The target was small ribosomal subunit protein bS16c.

Target sequence: MLKIRLKRIGRRGMPSYRVVVMRSQTRRDGKAIEDLGFYNPISKQCVINKERIKVRLSQGAQMTETVKYLYEVKA

Starting nanobody (VHH), numbered sequentially along the chain: EVKLVESGGGLVQPGGSLRLSCAASGFTDDLFVMGWYRQTPGKQRDLVADIYIDGNARYGDSVKGRFTISRDNTKNTVYLQMNSLKPEDTAVYYCAAAEIYSDYYDYWGQGTQVTVSS

The two are predicted to dock like this:
């Protein structure tokens, strides 16, 4: 099963995240299948490719709750 | 090893105020959201309020305008200021948190009793 989830790319004290497609069994630091955007909670920048997310959802991917927050509220 | 420690509960008269605190420790990833749920006997836990890492907050309809949630990311502590308390607010209040990778709230405190009665 594919998941659309956040992957941390920032350092301690400066968090930032990529929105990625990953297999559900892949470890959280594992390889992403596709990069769908980024989110910086400090600057509050959120850039998400909603069209690609919709395509992946139609293919059976599931968003985590944290990605749902970004998809529904920020983007 | 994640631990959530609640404090600030107690007995208060209607119209009174209380402030709850919850400190988180032992986590390995960012806590994306922290919040408060409450439960009365025989019912499911209901969302009171939660607050995301960016400071955006959500409130349950029954507490909107009376309760204020805030968060100190440097201390990983969430606060709930409860004003204009009513007997209907009587419940056990649970701190909850989710790490960035979570599907659901993964971590819960043991709960703190809030009782509003004359």
């Amino acid at each position: 099963m594919l998941k659309i989830r956040l992957k941390r790319i920032g350092r301690r004290g400066m968090p930032s995240y990529r929105v990625v497609v990953m297999r559900s069994q892949t470890r959280r630091d594992g390889k992403a299948i596709e990069d769908l955007g980024f989110y910086n909670p400090i600057s509050k920048q959120c850039v998400i490719n909603k069209e690609r997310i919709k395509v992946r959802l139609s293919q059976g991917a599931q968003m985590t709750e944290t990605v749902k927050y970004l998809y529904e509220v920020k983007a | 090893e994640v631990k959530l420690v609640e404090s600030g509960g107690g007995l208060v008269q209607p119209g009174g105020s209380l402030r709850l605190s919850c400190a988180a420790s032992g986590f390995t990833d960012d806590l994306f959201v922290m919040g408060w749920y409450r439960q009365t006997p025989g019912k499911q836990r209901d969302l009171v309020a939660d607050i995301y890492i960016d400071g955006n907050a959500r409130y349950g309809d029954s507490v909107k305008g009376r309760f204020t949630i805030s968060r100190d990311n440097t201390k990983n502590t969430v606060y709930l200021q409860m004003n204009s308390l009513k007997p209907e607010d009587t419940a056990v209040y649970y701190c909850a948190a989710a790490e960035i990778y979570s599907d659901y709230y993964d971590y819960w405190g043991q709960g703190t009793q809030v009782t509003v009665s004359s």

Every structure and effect described here was predicted by computation, and none rests on a binding measurement.

## Candidate 1: F32H

The swap F32H, in CDR1 of the starting nanobody, gave a poorer predicted binder. Neither sequence could be placed on the target with confidence, so no contact explained why the smaller, more polar histidine fared worse than phenylalanine. The starting design remained the parent sequence, the best so far and the basis for the next swap.

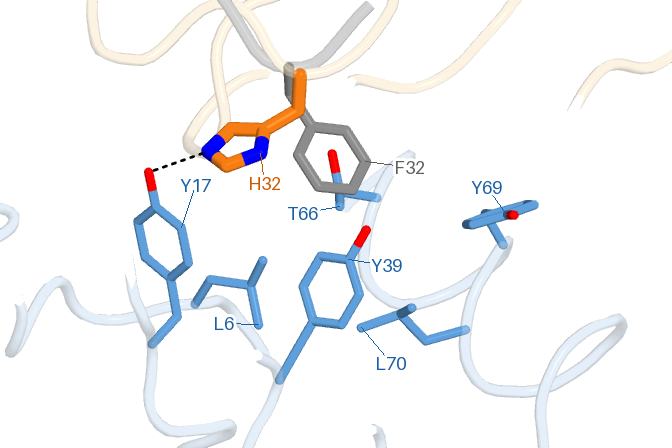
F32H is shown with the old side chain in gray, the new one in orange, and target residues L6, Y17, Y39, T66, Y69 and L70 in blue. Here and below, any dashes link polar atoms that lie close in one sampled model; the text counts only contacts that most of the models share.

## Candidate 2: D29W

A poorer predicted binder also came from D29W, which exchanged a small acidic side chain in CDR1 for a bulky aromatic one. The binding mode was uncertain both before and after, leaving the result without a structural explanation. D29 was retained.

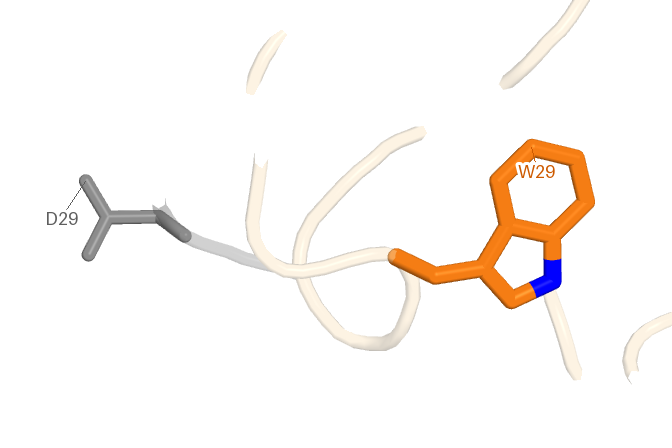
D29W is shown with the old binder laid onto the new pose and no target residue near enough to draw.

## Candidate 3: A98R

With A98R in CDR3, the nanobody became a better predicted binder. The alanine version had lacked a reliable placement, whereas this candidate adopted a defined pose in which R98 formed a hydrogen bond to target T66. Arginine offers reach and hydrogen-bond donors that alanine lacks, and these may have helped seat CDR3 against the target helix. This candidate became the parent sequence.

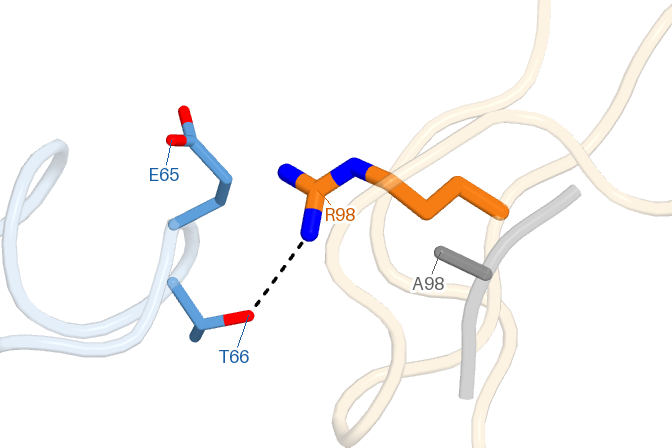
A98R is shown beside target residues E65 and T66.

## Candidate 4: Y52L

Y52L, in CDR2, made the design a poorer predicted binder. Leucine lay against target Y69 as tyrosine had, but its neighbours suffered: binder D54 and N56 lost their hydrogen bonds to Y69, and D54 also stopped packing against that ring.

New contacts arose elsewhere, with binder F32 against target L70, binder R58 against target Y69, and a salt bridge from binder D103 to target K3. These apparently did not make up for the disturbed polar contacts around Y69, and the swap was dropped.

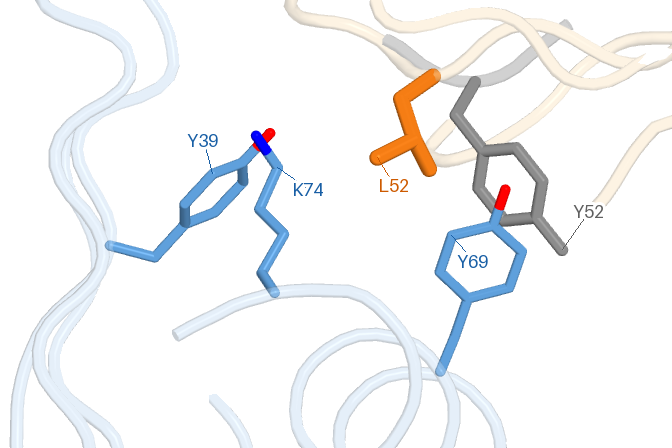
Y52L is shown with target residues Y39, Y69 and K74.

## Candidate 5: Y101G

Removing a CDR3 side chain through Y101G produced a poorer predicted binder. The tyrosine had rested against target R28 and hydrogen-bonded to the backbone of target R8, while glycine only grazed target R5 and T66. Binder R98 also lost its hydrogen bond to T66, and binder D103 traded its packing against target E65 for a salt bridge with target K3. The missing ring and the flexibility of glycine may both have unsettled the loop. The parent sequence kept Y101.

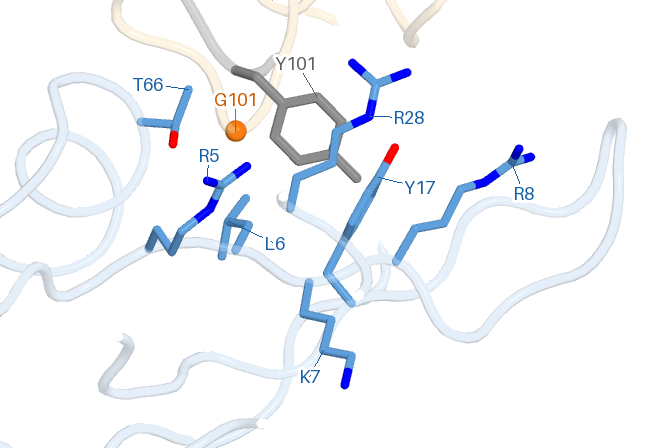
Y101G is shown among target residues R5, L6, K7, R8, Y17, R28 and T66.

## Candidate 6: D103Y

The candidate carrying D103Y, also in CDR3, was a poorer predicted binder than the parent sequence. Aspartate had sat against target E65 and formed a hydrogen bond to its backbone. With tyrosine, no dependable pose emerged. Replacing an acid next to a glutamate might seem helpful, but the short side chain perhaps suited a close approach to the backbone that a large ring could not reproduce. D103 stayed.

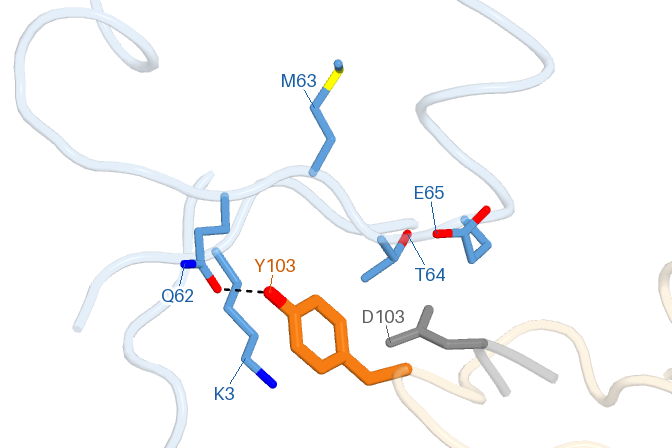
D103Y is shown with target residues K3, Q62, M63, T64 and E65.

## Candidate 7: D30S

After D30S in CDR1, the nanobody was about as good a predicted binder as before. D30 had made a salt bridge with target R8 and a hydrogen bond to target Y17, whereas serine merely brushed Y17.

Binder D29, however, left its salt bridge with target R28, paired with R8 and hydrogen-bonded to the backbone of target G13. Binder Y101 also came to rest on Y17. The neighbouring aspartate thus seemed to cover for the lost charge. The swap was not carried forward.

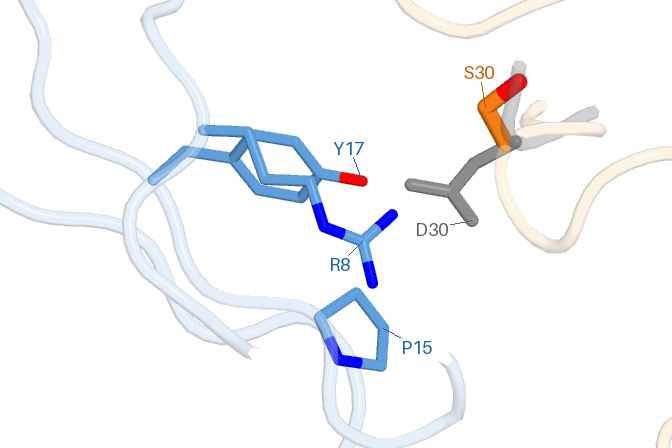
D30S is shown next to target residues R8, P15 and Y17.

## Candidate 8: I100L

The CDR3 swap I100L yielded neither a better nor a poorer predicted binder. Leucine preserved the packing of isoleucine against target L6 and Y17, along with the backbone hydrogen bond to target T66, but no longer packed against T66. Meanwhile, binder D30 gained packing with Y17, and binder F32 with L6. This largely hydrophobic patch appeared to accept either branching pattern, and the parent sequence retained I100.

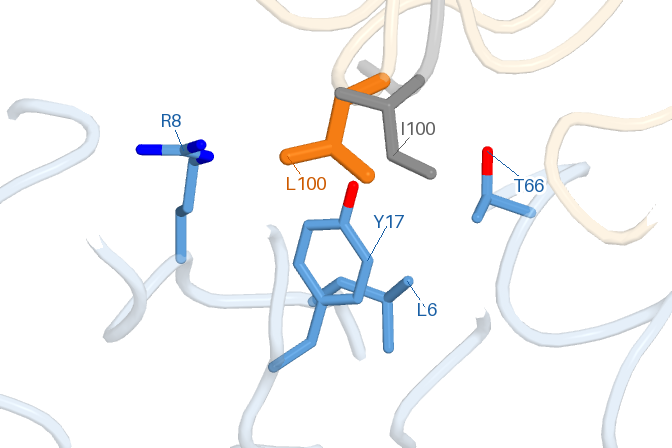
I100L is shown with target residues L6, R8, Y17 and T66.

## Candidate 9: E99D

Shortening an acidic CDR3 side chain with E99D gave a better predicted binder. Glutamate had made no consistent contact with the target, and aspartate only skimmed target T66, while binder I100 lost its packing against target L6 and T66. These contacts did not explain the gain, although an effect on the shape of the loop was possible. E99D joined A98R in the parent sequence.

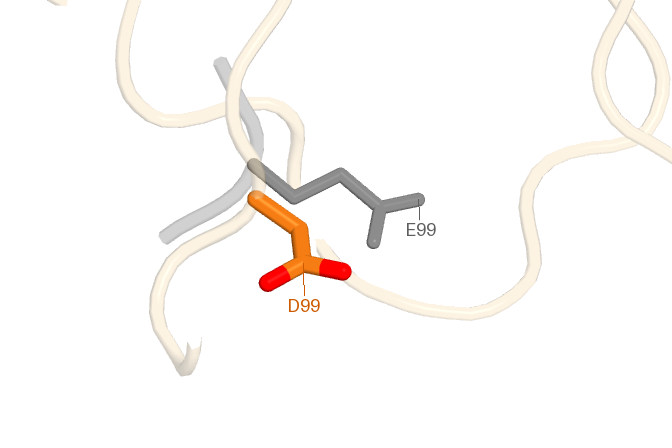
E99D is shown in close-up, with no target residue near enough to draw.

## Candidate 10: Y52F

Y52F, which removed the hydroxyl from the CDR2 tyrosine, left a predicted binder comparable to the parent sequence. Phenylalanine met target Y69 just as tyrosine had, and binder I53 picked up a contact with target P15. The hydroxyl therefore seemed to contribute little. The swap was not adopted.

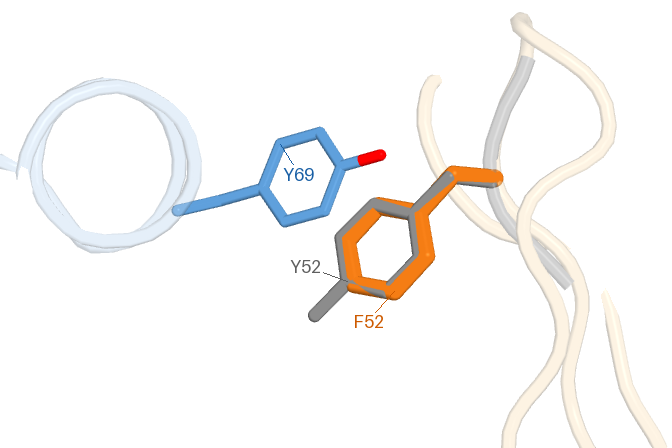
Y52F is shown beside target residue Y69.

## Candidate 11: Y52N

At the same CDR2 position, Y52N produced a far better predicted binder. Asparagine still packed against target Y69, and the contacts that changed lay elsewhere. Binder D54 shifted its packing from target P41 to target K74. In CDR1, D29 exchanged its salt bridge with target R28 for one with target R8 and gained a hydrogen bond to the backbone of target G13, while binder D30 ceased to pack against R8.

A small polar residue may have let both loops settle more favorably than either aromatic ring allowed. Size alone was an unlikely explanation, since leucine had done harm in an earlier parent sequence. D29 had shifted in the same way under D30S without benefit, but this time D30 kept its own salt bridge to R8. Y52N was carried forward with A98R/E99D.

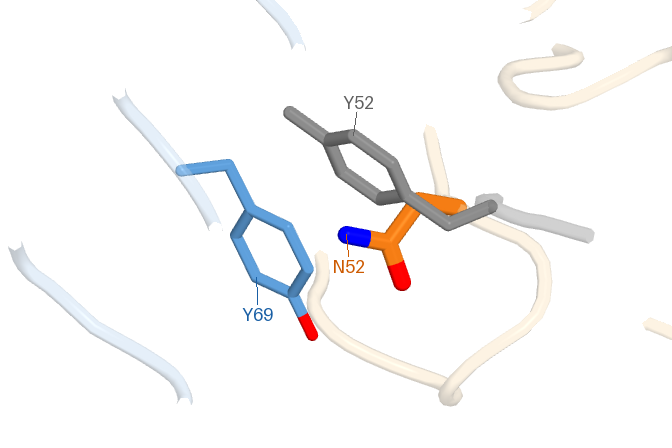
Y52N is shown beside target residue Y69.

## Candidate 12: D29G

D29G, in CDR1, turned the new parent sequence into a far poorer predicted binder. Aspartate had lain against target R8, paired with its charge and hydrogen-bonded to the backbone of target G13. With glycine, the complex could no longer be modelled with confidence, which suggested that the carboxylate had helped anchor CDR1 to this basic region. The swap was rejected.

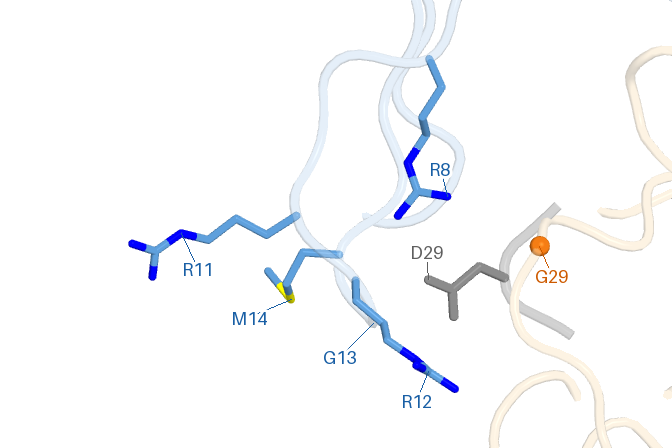
D29G is shown laid onto the pose of the parent sequence, with target residues R8, R11, R12, G13 and M14.

## Candidate 13: F32A

A far poorer predicted binder resulted from F32A in CDR1. The phenyl ring had nestled against target Y39, T66 and Y69, and the alanine variant had no reliable placement. A methyl group was presumably too small to fill the space among these residues. F32 was kept.

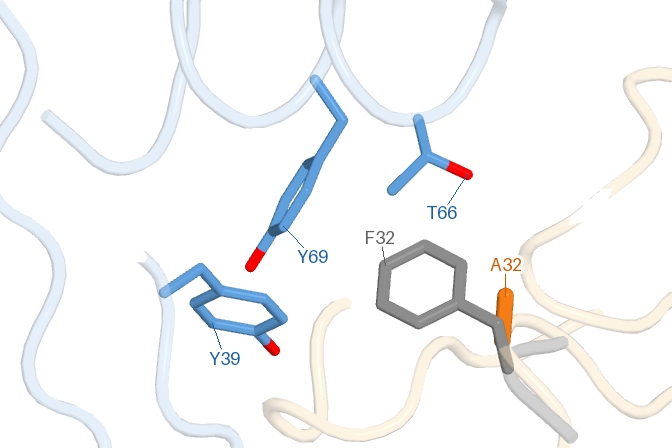
F32A is shown laid onto the pose of the parent sequence, with target residues Y39, T66 and Y69.

## Candidate 14: D29W

When D29W was made in the Y52N/A98R/E99D parent sequence, the result was a far poorer predicted binder. The defined pose, in which D29 engaged target R8 and G13, gave way to an uncertain one. Tryptophan can stack against arginine, but it cannot form a salt bridge, and its bulk evidently served no better than the missing side chain of glycine. The parent sequence was unchanged.

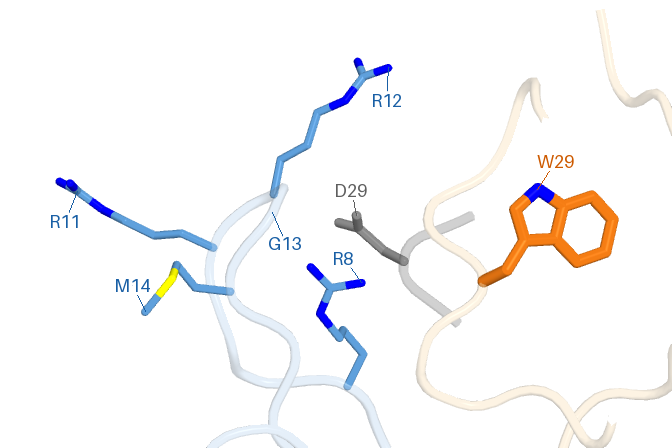
D29W is shown laid onto the pose of the parent sequence, with target residues R8, R11, R12, G13 and M14.

## Candidate 15: D29L

With D29L, the nanobody was again a far poorer predicted binder. It took up a different pose, in which leucine had no lasting contact with the target to replace those of aspartate with target R8 and G13. Leucine resembles aspartate in branching but is nonpolar, so together with glycine and tryptophan it pointed to charge and hydrogen bonding as the likely requirements here. D29 remained in place.

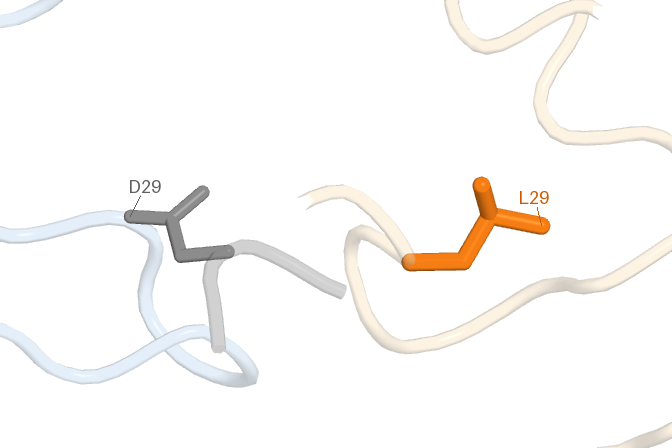
D29L is shown with the old binder laid onto the new pose and no target residue near enough to draw.

## Candidate 16: D30F

The adjacent CDR1 swap D30F gave a far poorer predicted binder. The salt bridge to target R8 and hydrogen bond to target Y17 were replaced by packing against target P15, P41 and I42. Binder D29 also lost its hydrogen bond to target G13, and binder I53 its contact with P41.

Binder N56 gained a hydrogen bond to target Y69, and the charge of binder D103 no longer sat close to target E65, but these changes did not rescue the design. Since serine had been tolerated in an earlier parent sequence, the harm may have come from the bulky ring disturbing its neighbours as well as from the lost charge. The swap was discarded.

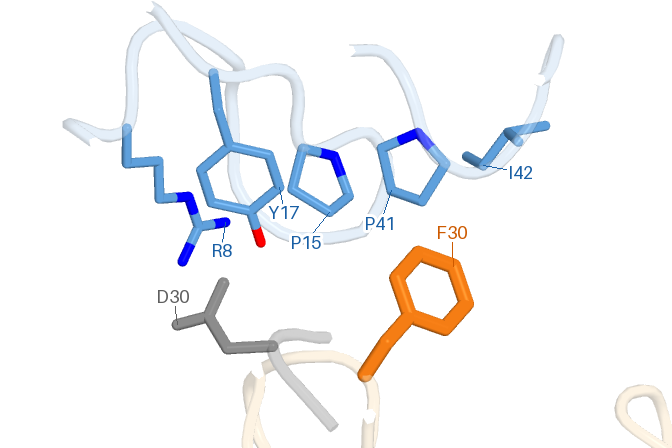
D30F is shown with target residues R8, P15, Y17, P41 and I42.

## The final design and the preferences of the target

The best design overall was candidate 11, which carried Y52N/A98R/E99D and was a far better predicted binder than the starting nanobody.

Final sequence: EVKLVESGGGLVQPGGSLRLSCAASGFTDDLFVMGWYRQTPGKQRDLVADINIDGNARYGDSVKGRFTISRDNTKNTVYLQMNSLKPEDTAVYYCAARDIYSDYYDYWGQGTQVTVSS

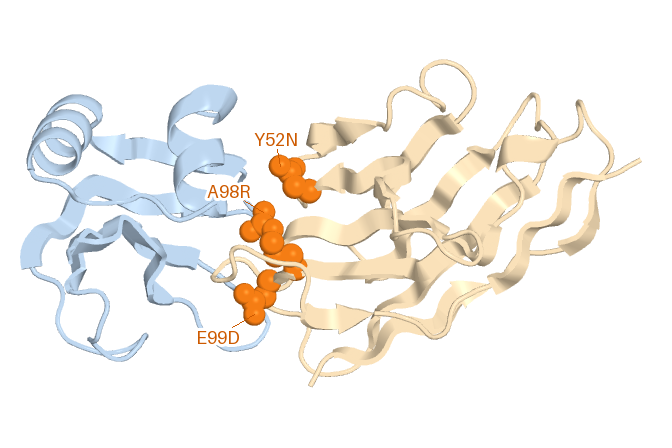
The whole final complex is shown with the target in pale blue, the binder in pale orange and the side chains of Y52N/A98R/E99D as orange spheres.

The final interface was modelled with confidence and involved all three CDRs. In CDR1, the predictions favored short acidic side chains facing target R8. Binder D29 and D30 both formed salt bridges with it and hydrogen-bonded to target G13 and Y17, respectively, while binder F27 lay against target R12. D29 tolerated none of the replacements tried, whereas position 30 accepted serine in an earlier parent sequence.

At the hydrophobic part of the site, the predictions favored substantial side chains. Binder F32 packed against target Y39, T66 and Y69, and binder Y101 against target Y17 and R28. Binder I100, for which leucine had served about equally well, contacted target L6, Y17, Y39 and T66 in the final model.

Along the helical face of the target, polar residues were preferred. Binder N52, D54 and N56 surrounded target Y69, with D54 hydrogen-bonding to target Y39 and Y69 and forming a salt bridge with target K74. Binder R98 hydrogen-bonded to target T66, and binder D103 to the backbone of target E65 despite their like charges. Aspartate was favored over glutamate at binder position 99, for reasons the contacts did not reveal.

The predictions argued against removing the acid at binder position 29, placing large aromatic rings at 30 or 103, shrinking the aromatic residues at 32 or 101, and using leucine at 52. They favored a binder that met target R8 with carboxylates, filled the hydrophobic patch, reached target T66 with an arginine and approached target Y69 with small polar side chains.